Biochemist: The surface this nanobody covers is a patch of helix, loop and strand on a polymerase nucleotidyl transferase domain-containing protein from Hyphomicrobiales.

The target, possibly a single domain, is: MSGSGRCSPEATTLAQRKRNEATRRTLAADAAVRALRDYARGHGGRYVVFGSYVTGAMRYDSDLDVLVDFPVELTPQAWRFAEDVCAGTAVPLDIHDARTATPAFCERVMSRGLLLP

The starting nanobody is: QVQLQESGGGLVQAGGSLRLSCAASGIISRNANSAWYRQTPGKQRERIAIIRLTGLTFYVDSVKGRFTISRDDAKNTMYLQMNSLIPEDTAVYYCNLLEYDDDGVEEFWGRGTQVTVSS

Predicted structure:
């Protein structure tokens, strides 16, 4: 037992706050991704989640990276849904449209990402 | 150092089932995402299933509804239940573990286990 006194101000460090935020973002991202999967299943398109959510751990400053790949007429609603979900779960969103992203970017995202539903 | 060992591969007739296991040895000191990959000769290794630390799962379209990834944390073992197998599922199957924290990601691979589905 480290009894070098009561909890010092340094016991809640910047590093500890970063770890706590990373944990919060990880849980919030899983909840958001579940909602996106359910939406895509019901609305005739797909999202692709990529980046640190897929390849590693969410960090304290990580965004949830989402590519919207819906038919053109359904894209505005799908885009707004993703924004609403991430606002509600308080995870920052980095969002892209498959039709306006570069071909090289889309190939990388499609090959390595998680397709939802 | 974490080491991964696959088992459960083999020869099976089309329509059959196999259950792959991936046992992790060593001390796992943090949460990890686990995945199954497969590779056919001449093709790049393909990630077919992921299980997140929260239990959330993902599958590629070619295996959805037929394959189920799961894990038993008490045994440090991940599983891939493979049902309704078709010859196109013939491949070497690899387990993959991503250990991560706020500083980075470390990736571990098994040696692979051959699955052969005969028609």
């Amino acid at each position: 037992m480290s009894g070098s006194g009561r909890c010092s101000p340094e016991a809640t460090t910047l590093a500890q706050r970063k770890r706590n935020e990373a944990t919060r973002r990880t849980l919030a991202a899983d909840a958001a991704v579940r909602a996106l999967r359910d939406y895509a299943r019901g609305h005739g398109g797909r999202y692709v989640v990529f980046g640190s959510y897929v390849t590693g751990a969410m960090r304290y400053d990580s965004d949830l990276d989402v590519l919207v790949d819906f038919p053109v007429e359904l894209t505005p609603q799908a885009w707004r849904f993703a924004e609403d979900v991430c606002a509600g779960t308080a995870v920052p969103l980095d969002i892209h449209d498959a039709r306006t992203a570069t071909p090289a970017f889309c190939e990388r995202v499609m090959s390595r990402g998680l397709l939802l539903p | 150092q974490v080491q991964l060992q696959e088992s459960g591969g083999g020869l099976v007739q089309a329509g059959g089932s196999l259950r792959l296991s991936c046992a992790a040895s060593g001390i796992i000191s943090r949460n990890a995402n686990s995945a199954w990959y497969r590779q056919t000769p001449g093709k790049q290794r393909e990630r077919i299933a992921i299980i997140r630390l929260t239990g959330l799962t993902f599958y590629v379209d070619s295996v959805k509804g037929r394959f189920t990834i799961s894990r038993d944390d008490a045994k440090n073992t991940m599983y891939l239940q493979m049902n309704s197998l078709i010859p196109e599922d013939t491949a070497v199957y690899y387990c993959n573990l991503l250990e991560y924290d706020d500083d980075g990601v470390e990736e571990f691979w098994g040696r692979g286990t051959q699955v052969t589905v005969s028609s």

How do they meet?

Structural biologist: The structures and outcomes here are all predictions, with nothing measured. Numbering runs sequentially along each chain, without an antibody scheme. The binder's CDR2 lies across the target's helical Asp30, Val33 and Tyr53 and its strand residues Leu114 and Leu116. CDR3 meets the loop around target Gly56, and framework residues reach the target's C-terminal backbone.

Biochemist: We compare each mutant with the incumbent, the best design so far. What does Leu56Pro in CDR2 do?

Structural biologist: It underperforms badly in silico. Leucine rests against target Asp30, whereas the proline mutant has no reliable pose. Proline may both remove that packing and strain the loop.

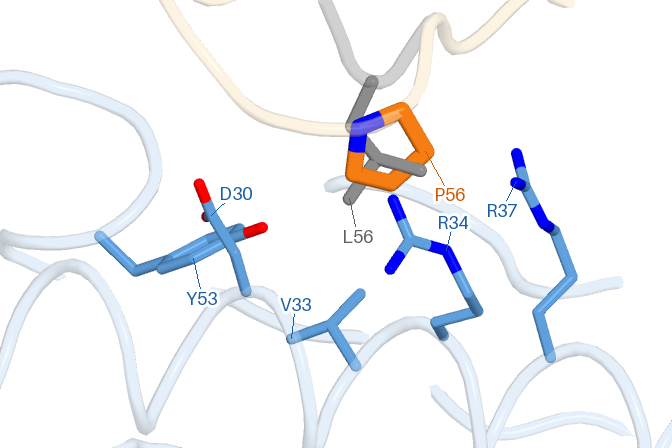
Leu56Pro overlaid on the earlier pose near target Asp30 and Val33, with the old side chain gray, the new one orange and target residues blue. Only one of the repeated predictions is pictured each time, with dashes for its possible hydrogen bonds; only those that persist from model to model count as bonds in the text.

Biochemist: And Asp102Tyr, in CDR3?

Structural biologist: The calculation disfavors it. Aspartate forms a salt bridge with target Arg19, and its backbone hydrogen-bonds to target Arg59. Tyrosine leaves the pose uncertain, perhaps because a neutral ring suits these positive neighbors less well.

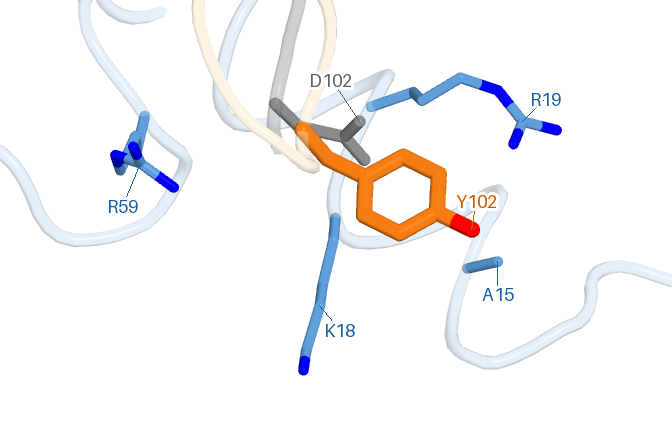
Asp102Tyr beside target Lys18, Arg19 and Arg59.

Biochemist: What about Leu56Thr?

Structural biologist: It is strongly disfavored, with no dependable binding mode. Threonine is shorter and more polar, and probably cannot reproduce leucine's packing on target Asp30.

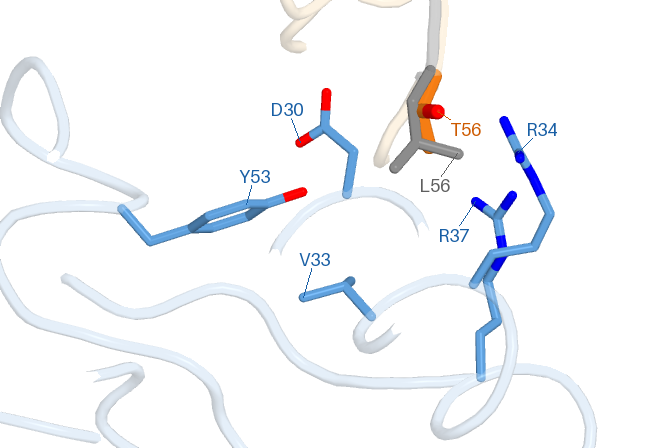
Leu56Thr overlaid on the earlier pose near target Asp30, Val33 and Arg34.

Biochemist: How does Phe58Thr fare, also in CDR2?

Structural biologist: Here the mutant underperforms by a wide margin in silico. Phenylalanine covers the target's hydrophobic Val33, Leu114 and Leu116. No convincing complex emerges with threonine, which presumably leaves that patch poorly filled.

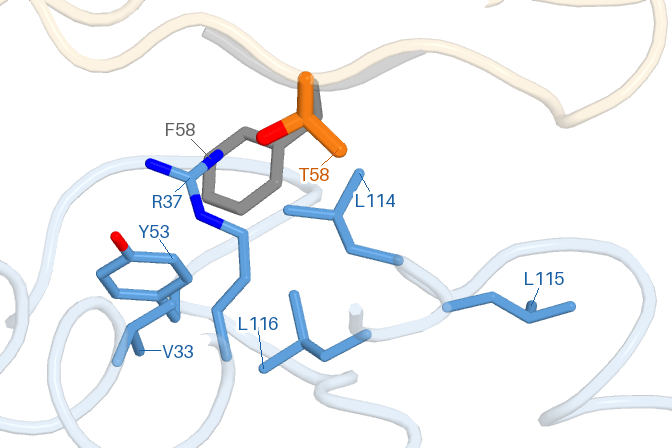
Phe58Thr overlaid on the earlier pose near target Val33, Leu114 and Leu116.

Biochemist: Take Leu98Val, in CDR3.

Structural biologist: It outperforms the start in silico and becomes the incumbent. Leucine only grazes target Val54 and Thr55, while valine sits against target Gly56. Glycine leaves its backbone exposed, and valine may fit that surface more closely.

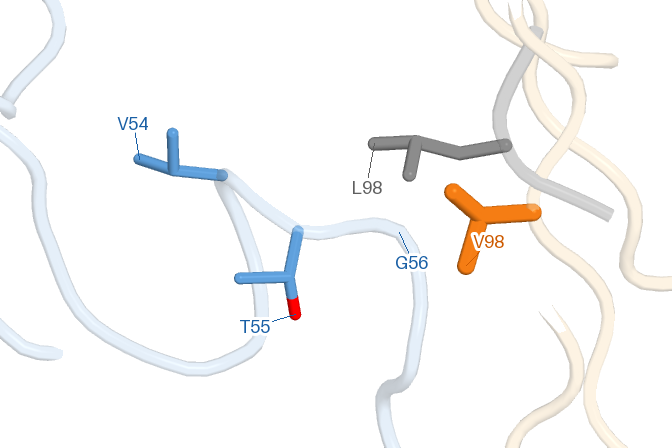
Leu98Val beside target Val54, Thr55 and Gly56.

Biochemist: With Val98 in place, what does Arg52Glu do in CDR2?

Structural biologist: The calculation heavily disfavors it. Arginine packs against target Asp30 and Tyr53, salt-bridges the aspartate, and hydrogen-bonds to the tyrosine, including its backbone. Glutamate gives no trustworthy pose, plausibly because it faces Asp30 with a like charge.

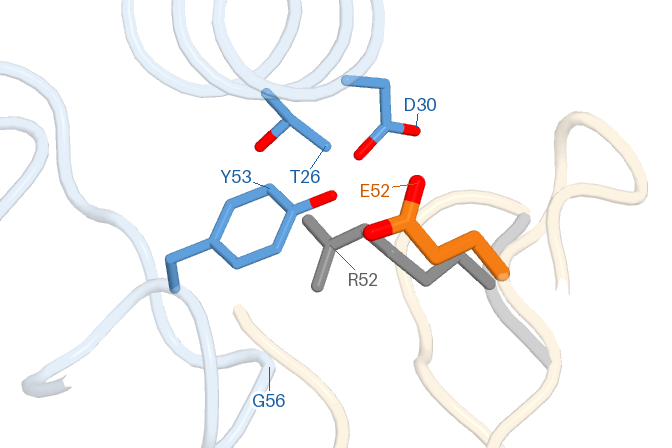
Arg52Glu overlaid on the earlier pose near target Asp30 and Tyr53.

Biochemist: And Leu56Ala?

Structural biologist: It underperforms severely in silico, and its placement is unresolved. A methyl group probably cannot reach target Asp30 as leucine does. With proline and threonine, this suggests the position needs nonpolar bulk.

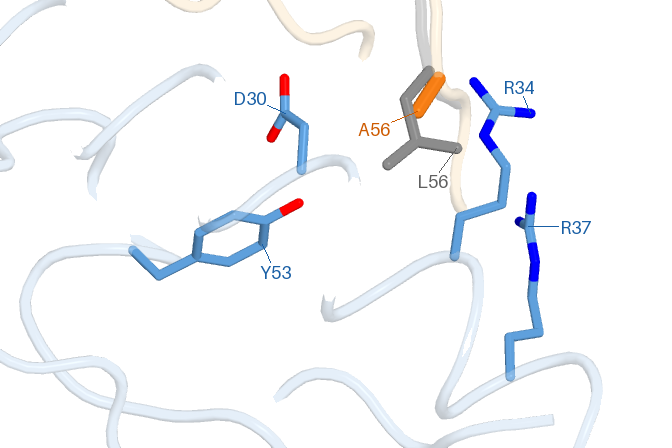
Leu56Ala overlaid on the earlier pose near target Asp30, Arg34 and Arg37.

Biochemist: What happens with Val105Asp in CDR3?

Structural biologist: It draws level with the incumbent, so valine stays. In the incumbent, valine merely brushes target Ala57 and Arg59. Aspartate skims those and target Gly56, forming no salt bridge. Binder Arg52 loses a hydrogen bond to target Tyr53, at no evident cost.

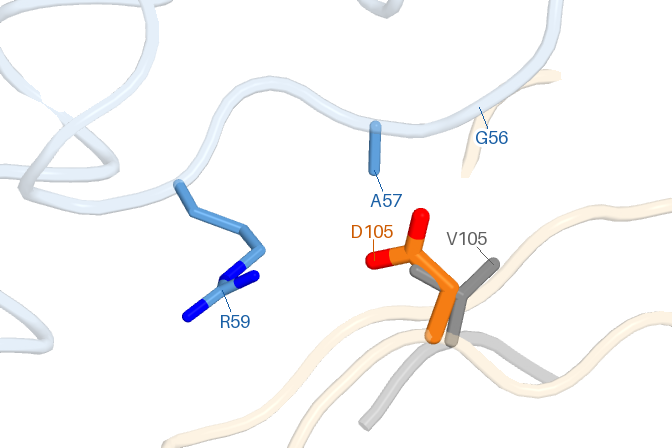
Val105Asp beside target Gly56, Ala57 and Arg59.

Biochemist: How about Arg52Phe?

Structural biologist: That change is sharply disfavored by the calculation, and no credible pose remains. The ring offers bulk, but it cannot supply arginine's charge for target Asp30 or its side-chain hydrogen bonding to target Tyr53.

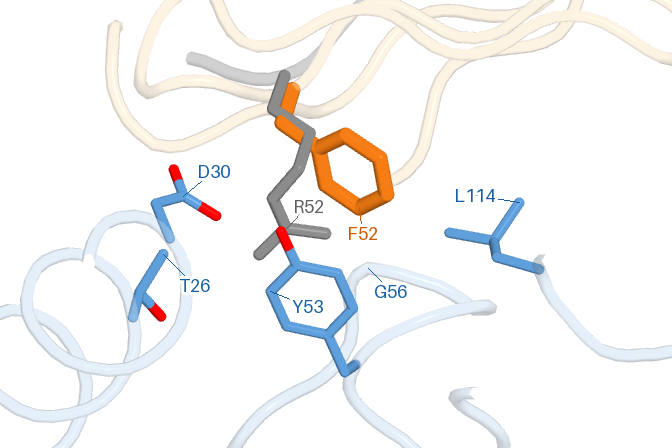
Arg52Phe overlaid on the earlier pose near target Asp30 and Tyr53.

Biochemist: And Arg52Lys?

Structural biologist: Lysine also underperforms greatly in silico. It keeps the packing on target Tyr53 and the bond to its backbone, but loses target Asp30. Binder Ile50 also comes away from target Leu114, and binder Leu56 from Asp30. Positive charge alone seems insufficient: arginine's broad guanidinium group can bridge partners that lysine apparently cannot.

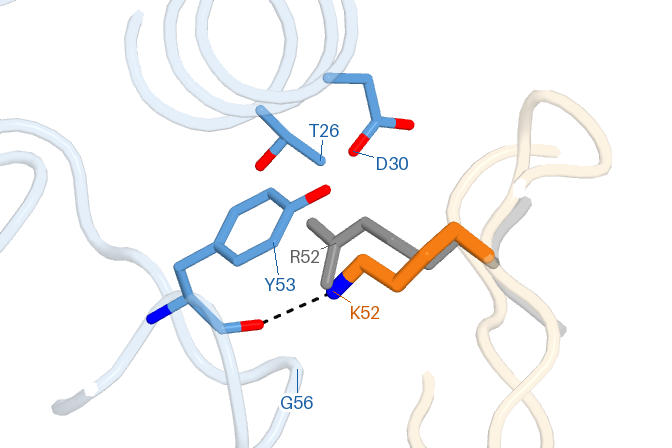
Arg52Lys beside target Asp30 and Tyr53.

Biochemist: What does Val98Tyr do?

Structural biologist: The calculation has no real preference, and Val98 stays. Tyrosine keeps valine's contact with target Gly56, leans on target Thr55 and hydrogen-bonds to its backbone. Binder Asn33 gains a bond to the target's Tyr53 backbone, and binder Thr54 to target Arg34, while binder Arg52 loses one to Tyr53. A large residue fits, so small size alone cannot explain valine's earlier gain.

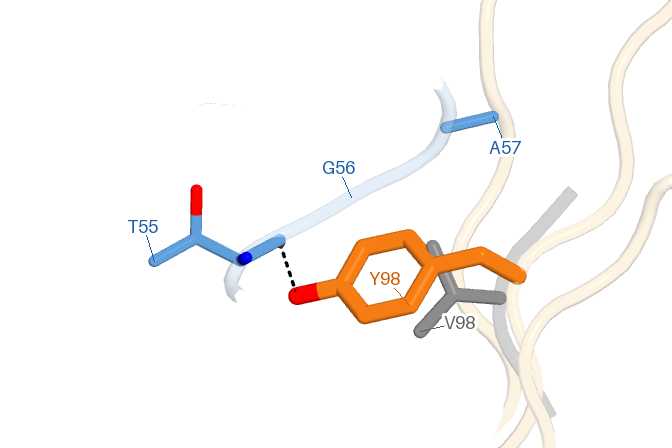
Val98Tyr beside target Thr55, Gly56 and Ala57.

Biochemist: In CDR1, what about Asn31Gly?

Structural biologist: It is essentially a tie, and the incumbent stands. Asparagine hydrogen-bonds to target Thr23, while glycine makes no lasting contact. That bond appears dispensable.

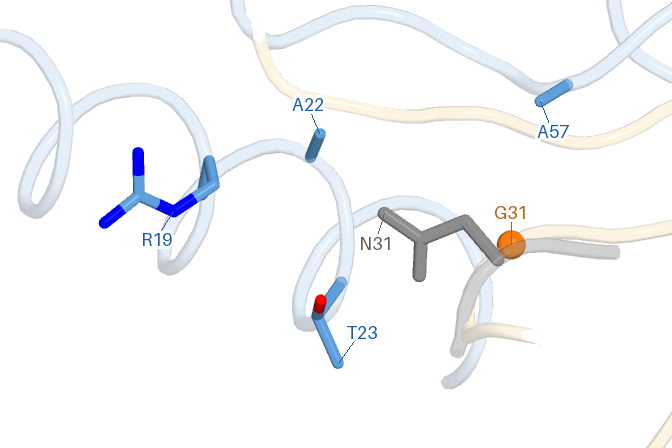
Asn31Gly beside target Arg19, Ala22 and Thr23.

Biochemist: How does Thr54Arg fare in CDR2?

Structural biologist: It is strongly disfavored. Threonine nestles against target Asp30 and hydrogen-bonds to it, but the arginine mutant cannot be placed reliably. Although opposite charges attract, arginine may be too long for this close approach to the helix.

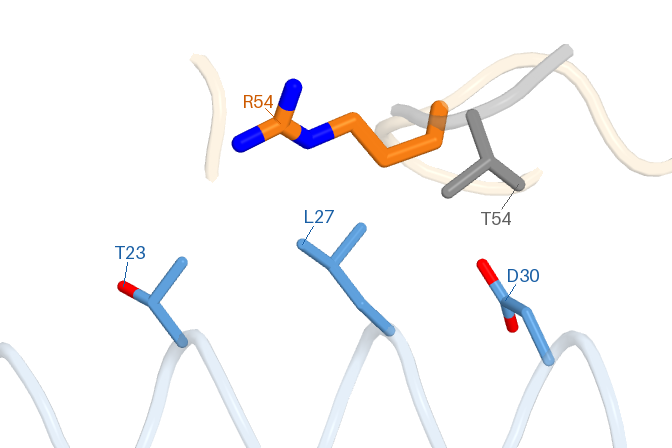
Thr54Arg beside target Thr23, Leu27 and Asp30.

Biochemist: And Tyr100Ser, in CDR3?

Structural biologist: The calculation favors it, making it the new incumbent. Tyrosine lies against target Arg59, whereas serine contacts target Ala57 and hydrogen-bonds to the target's Met58 backbone. Binder Val98 gains packing on target Thr55, though binder Arg52 gives up a bond to target Tyr53. The smaller residue may let the loops settle closer together.

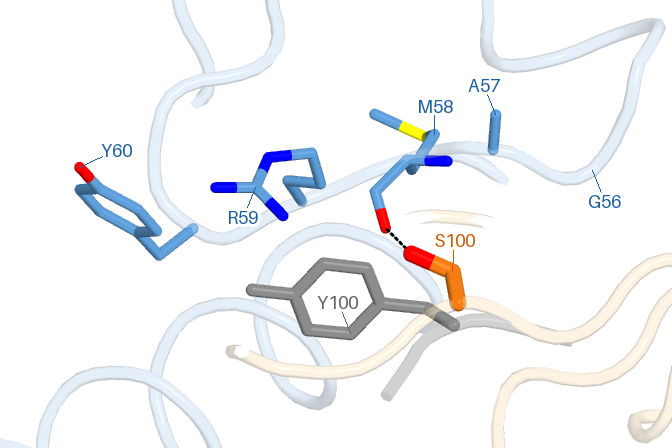
Tyr100Ser beside target Ala57, Met58 and Arg59.

Biochemist: Carrying Val98 and Ser100, what does Asn33Asp do in CDR1?

Structural biologist: It underperforms markedly in silico, with no well-defined pose. Asparagine touches target Gly56 and hydrogen-bonds to the target's Val54 backbone. Aspartate has a similar shape, but trades a hydrogen-bond donor for a negative charge, probably a poor match for backbone carbonyls.

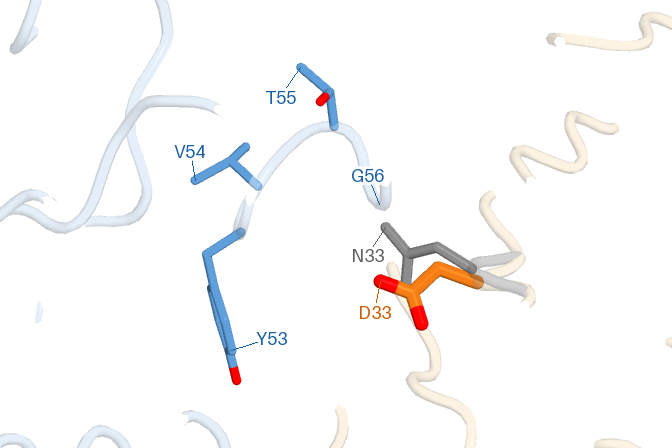
Asn33Asp overlaid on the earlier pose near target Val54 and Gly56.

Biochemist: What about Thr54His?

Structural biologist: Histidine is disfavored by the calculation. It lies against target Leu27, giving up threonine's packing and hydrogen bond with target Asp30, and binder Val98 loses target Thr55. Like arginine, it seems too large to take threonine's place.

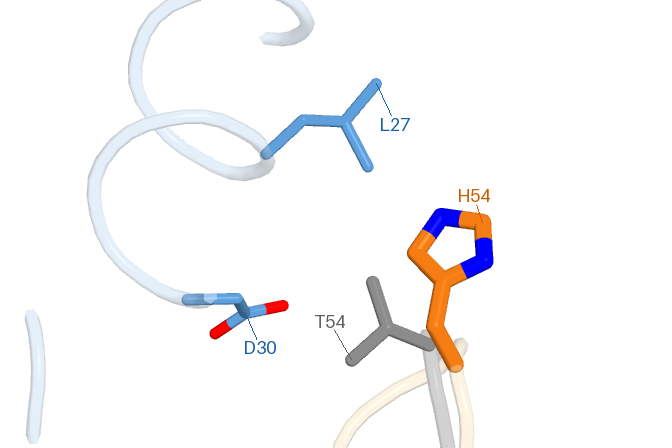
Thr54His beside target Leu27 and Asp30.

Biochemist: And Ser100Thr?

Structural biologist: The two come out about even, so serine remains. Threonine only skims the target loop from Gly56 to Arg59, without serine's packing on Ala57 or bond to Met58, and binder Val98 loses target Thr55. Shedding tyrosine's bulk may therefore matter more than serine's hydrogen bond.

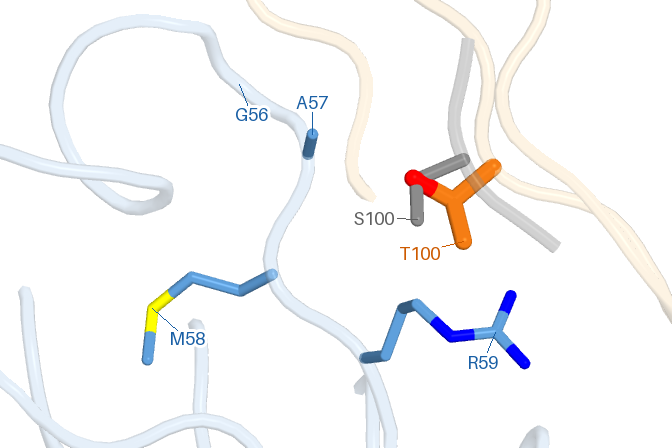
Ser100Thr beside target Gly56, Ala57, Met58 and Arg59.

Biochemist: How does Phe58Leu do?

Structural biologist: This mutant outperforms the incumbent in silico and replaces it. Leucine keeps target Val33, Leu114 and Leu116, dropping the ring's contact with target Tyr53. Binder Thr54 gains side-chain and backbone hydrogen bonds to target Arg34, and binder Leu56 reaches Val33. In exchange, binder Asn33 and Arg47 lose bonds to the backbone of target Val54 and Gly113, respectively, and binder Val98 leaves target Thr55. Unlike threonine, leucine seems hydrophobic enough for the patch, and it may seat CDR2 better against the helix than phenylalanine does.

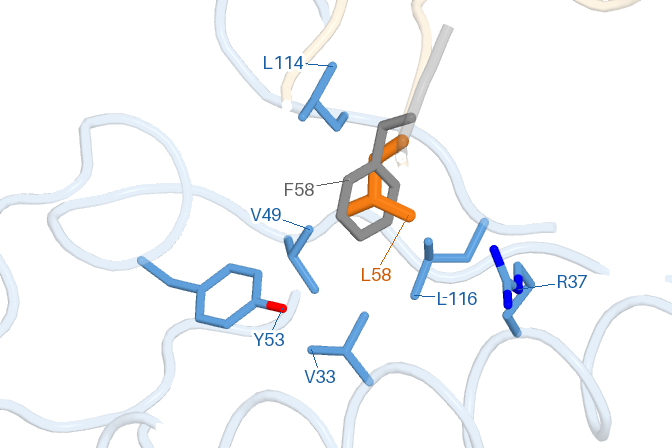
Phe58Leu beside target Val33, Tyr53, Leu114 and Leu116.

Biochemist: With Leu58 added, what does Arg52Thr do?

Structural biologist: It underperforms in silico, so arginine stays. Threonine still touches and hydrogen-bonds to target Asp30, but the salt bridge and the contacts with target Tyr53 disappear, as does binder Thr57's backbone bond to target Arg37. Holding on to Asp30 may soften the loss, though this background differs from that of the earlier changes here.

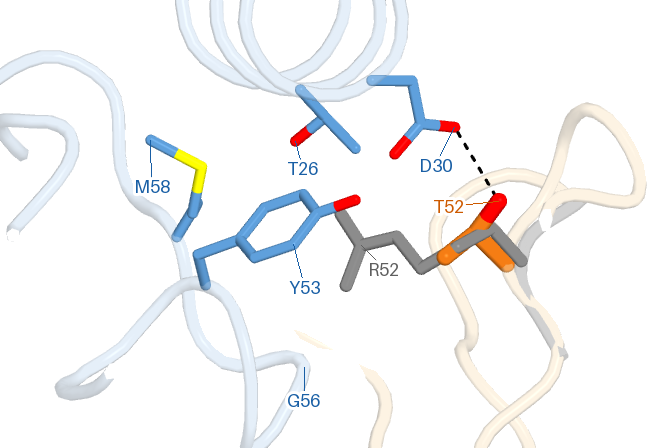
Arg52Thr beside target Asp30 and Tyr53.

Biochemist: Which design comes out best overall?

Structural biologist: Phe58Leu/Leu98Val/Tyr100Ser, which far outperforms the start in silico and has a confidently predicted interface.

Its sequence is: QVQLQESGGGLVQAGGSLRLSCAASGIISRNANSAWYRQTPGKQRERIAIIRLTGLTLYVDSVKGRFTISRDDAKNTMYLQMNSLIPEDTAVYYCNLVESDDDGVEEFWGRGTQVTVSS

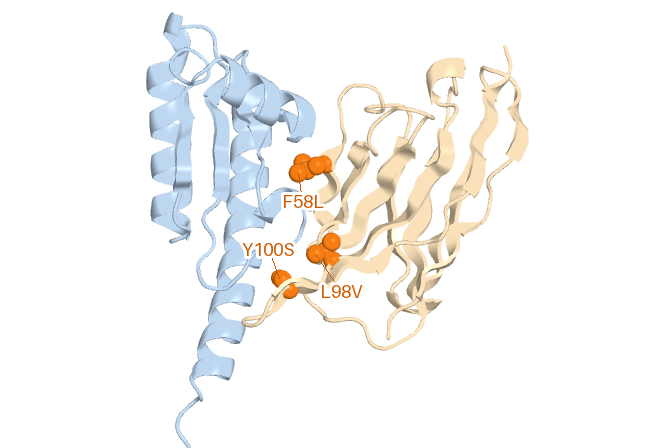
The final complex, with the target pale blue, the binder pale orange and the side chains that differ from the start as orange spheres.

Biochemist: So what does this target want from a binder?

Structural biologist: The predictions favor an interface anchored by CDR2. Binder position 52 wants arginine, spanning target Asp30 and Tyr53. Position 54 suits a small hydroxyl-bearing residue beside target Asp30 and Arg34, and position 56 wants leucine's bulk against that helix. Position 58 needs a substantial hydrophobe over target Val33, Leu114 and Leu116, with leucine preferred.

Along the target's loop from Gly56 to Arg59, they favor a neutral amide at binder 33, valine or tyrosine at 98, and serine or threonine at 100. Aspartate is preferred to tyrosine at 102, near the target's basic residues, while 31 and 105 tolerate the changes tried.

The calculations advise against replacing binder Arg52, even with lysine, enlarging Thr54, putting short side chains at 56 or 58, or placing an acid at 33. Extra contacts alone are no guarantee of better predicted binding.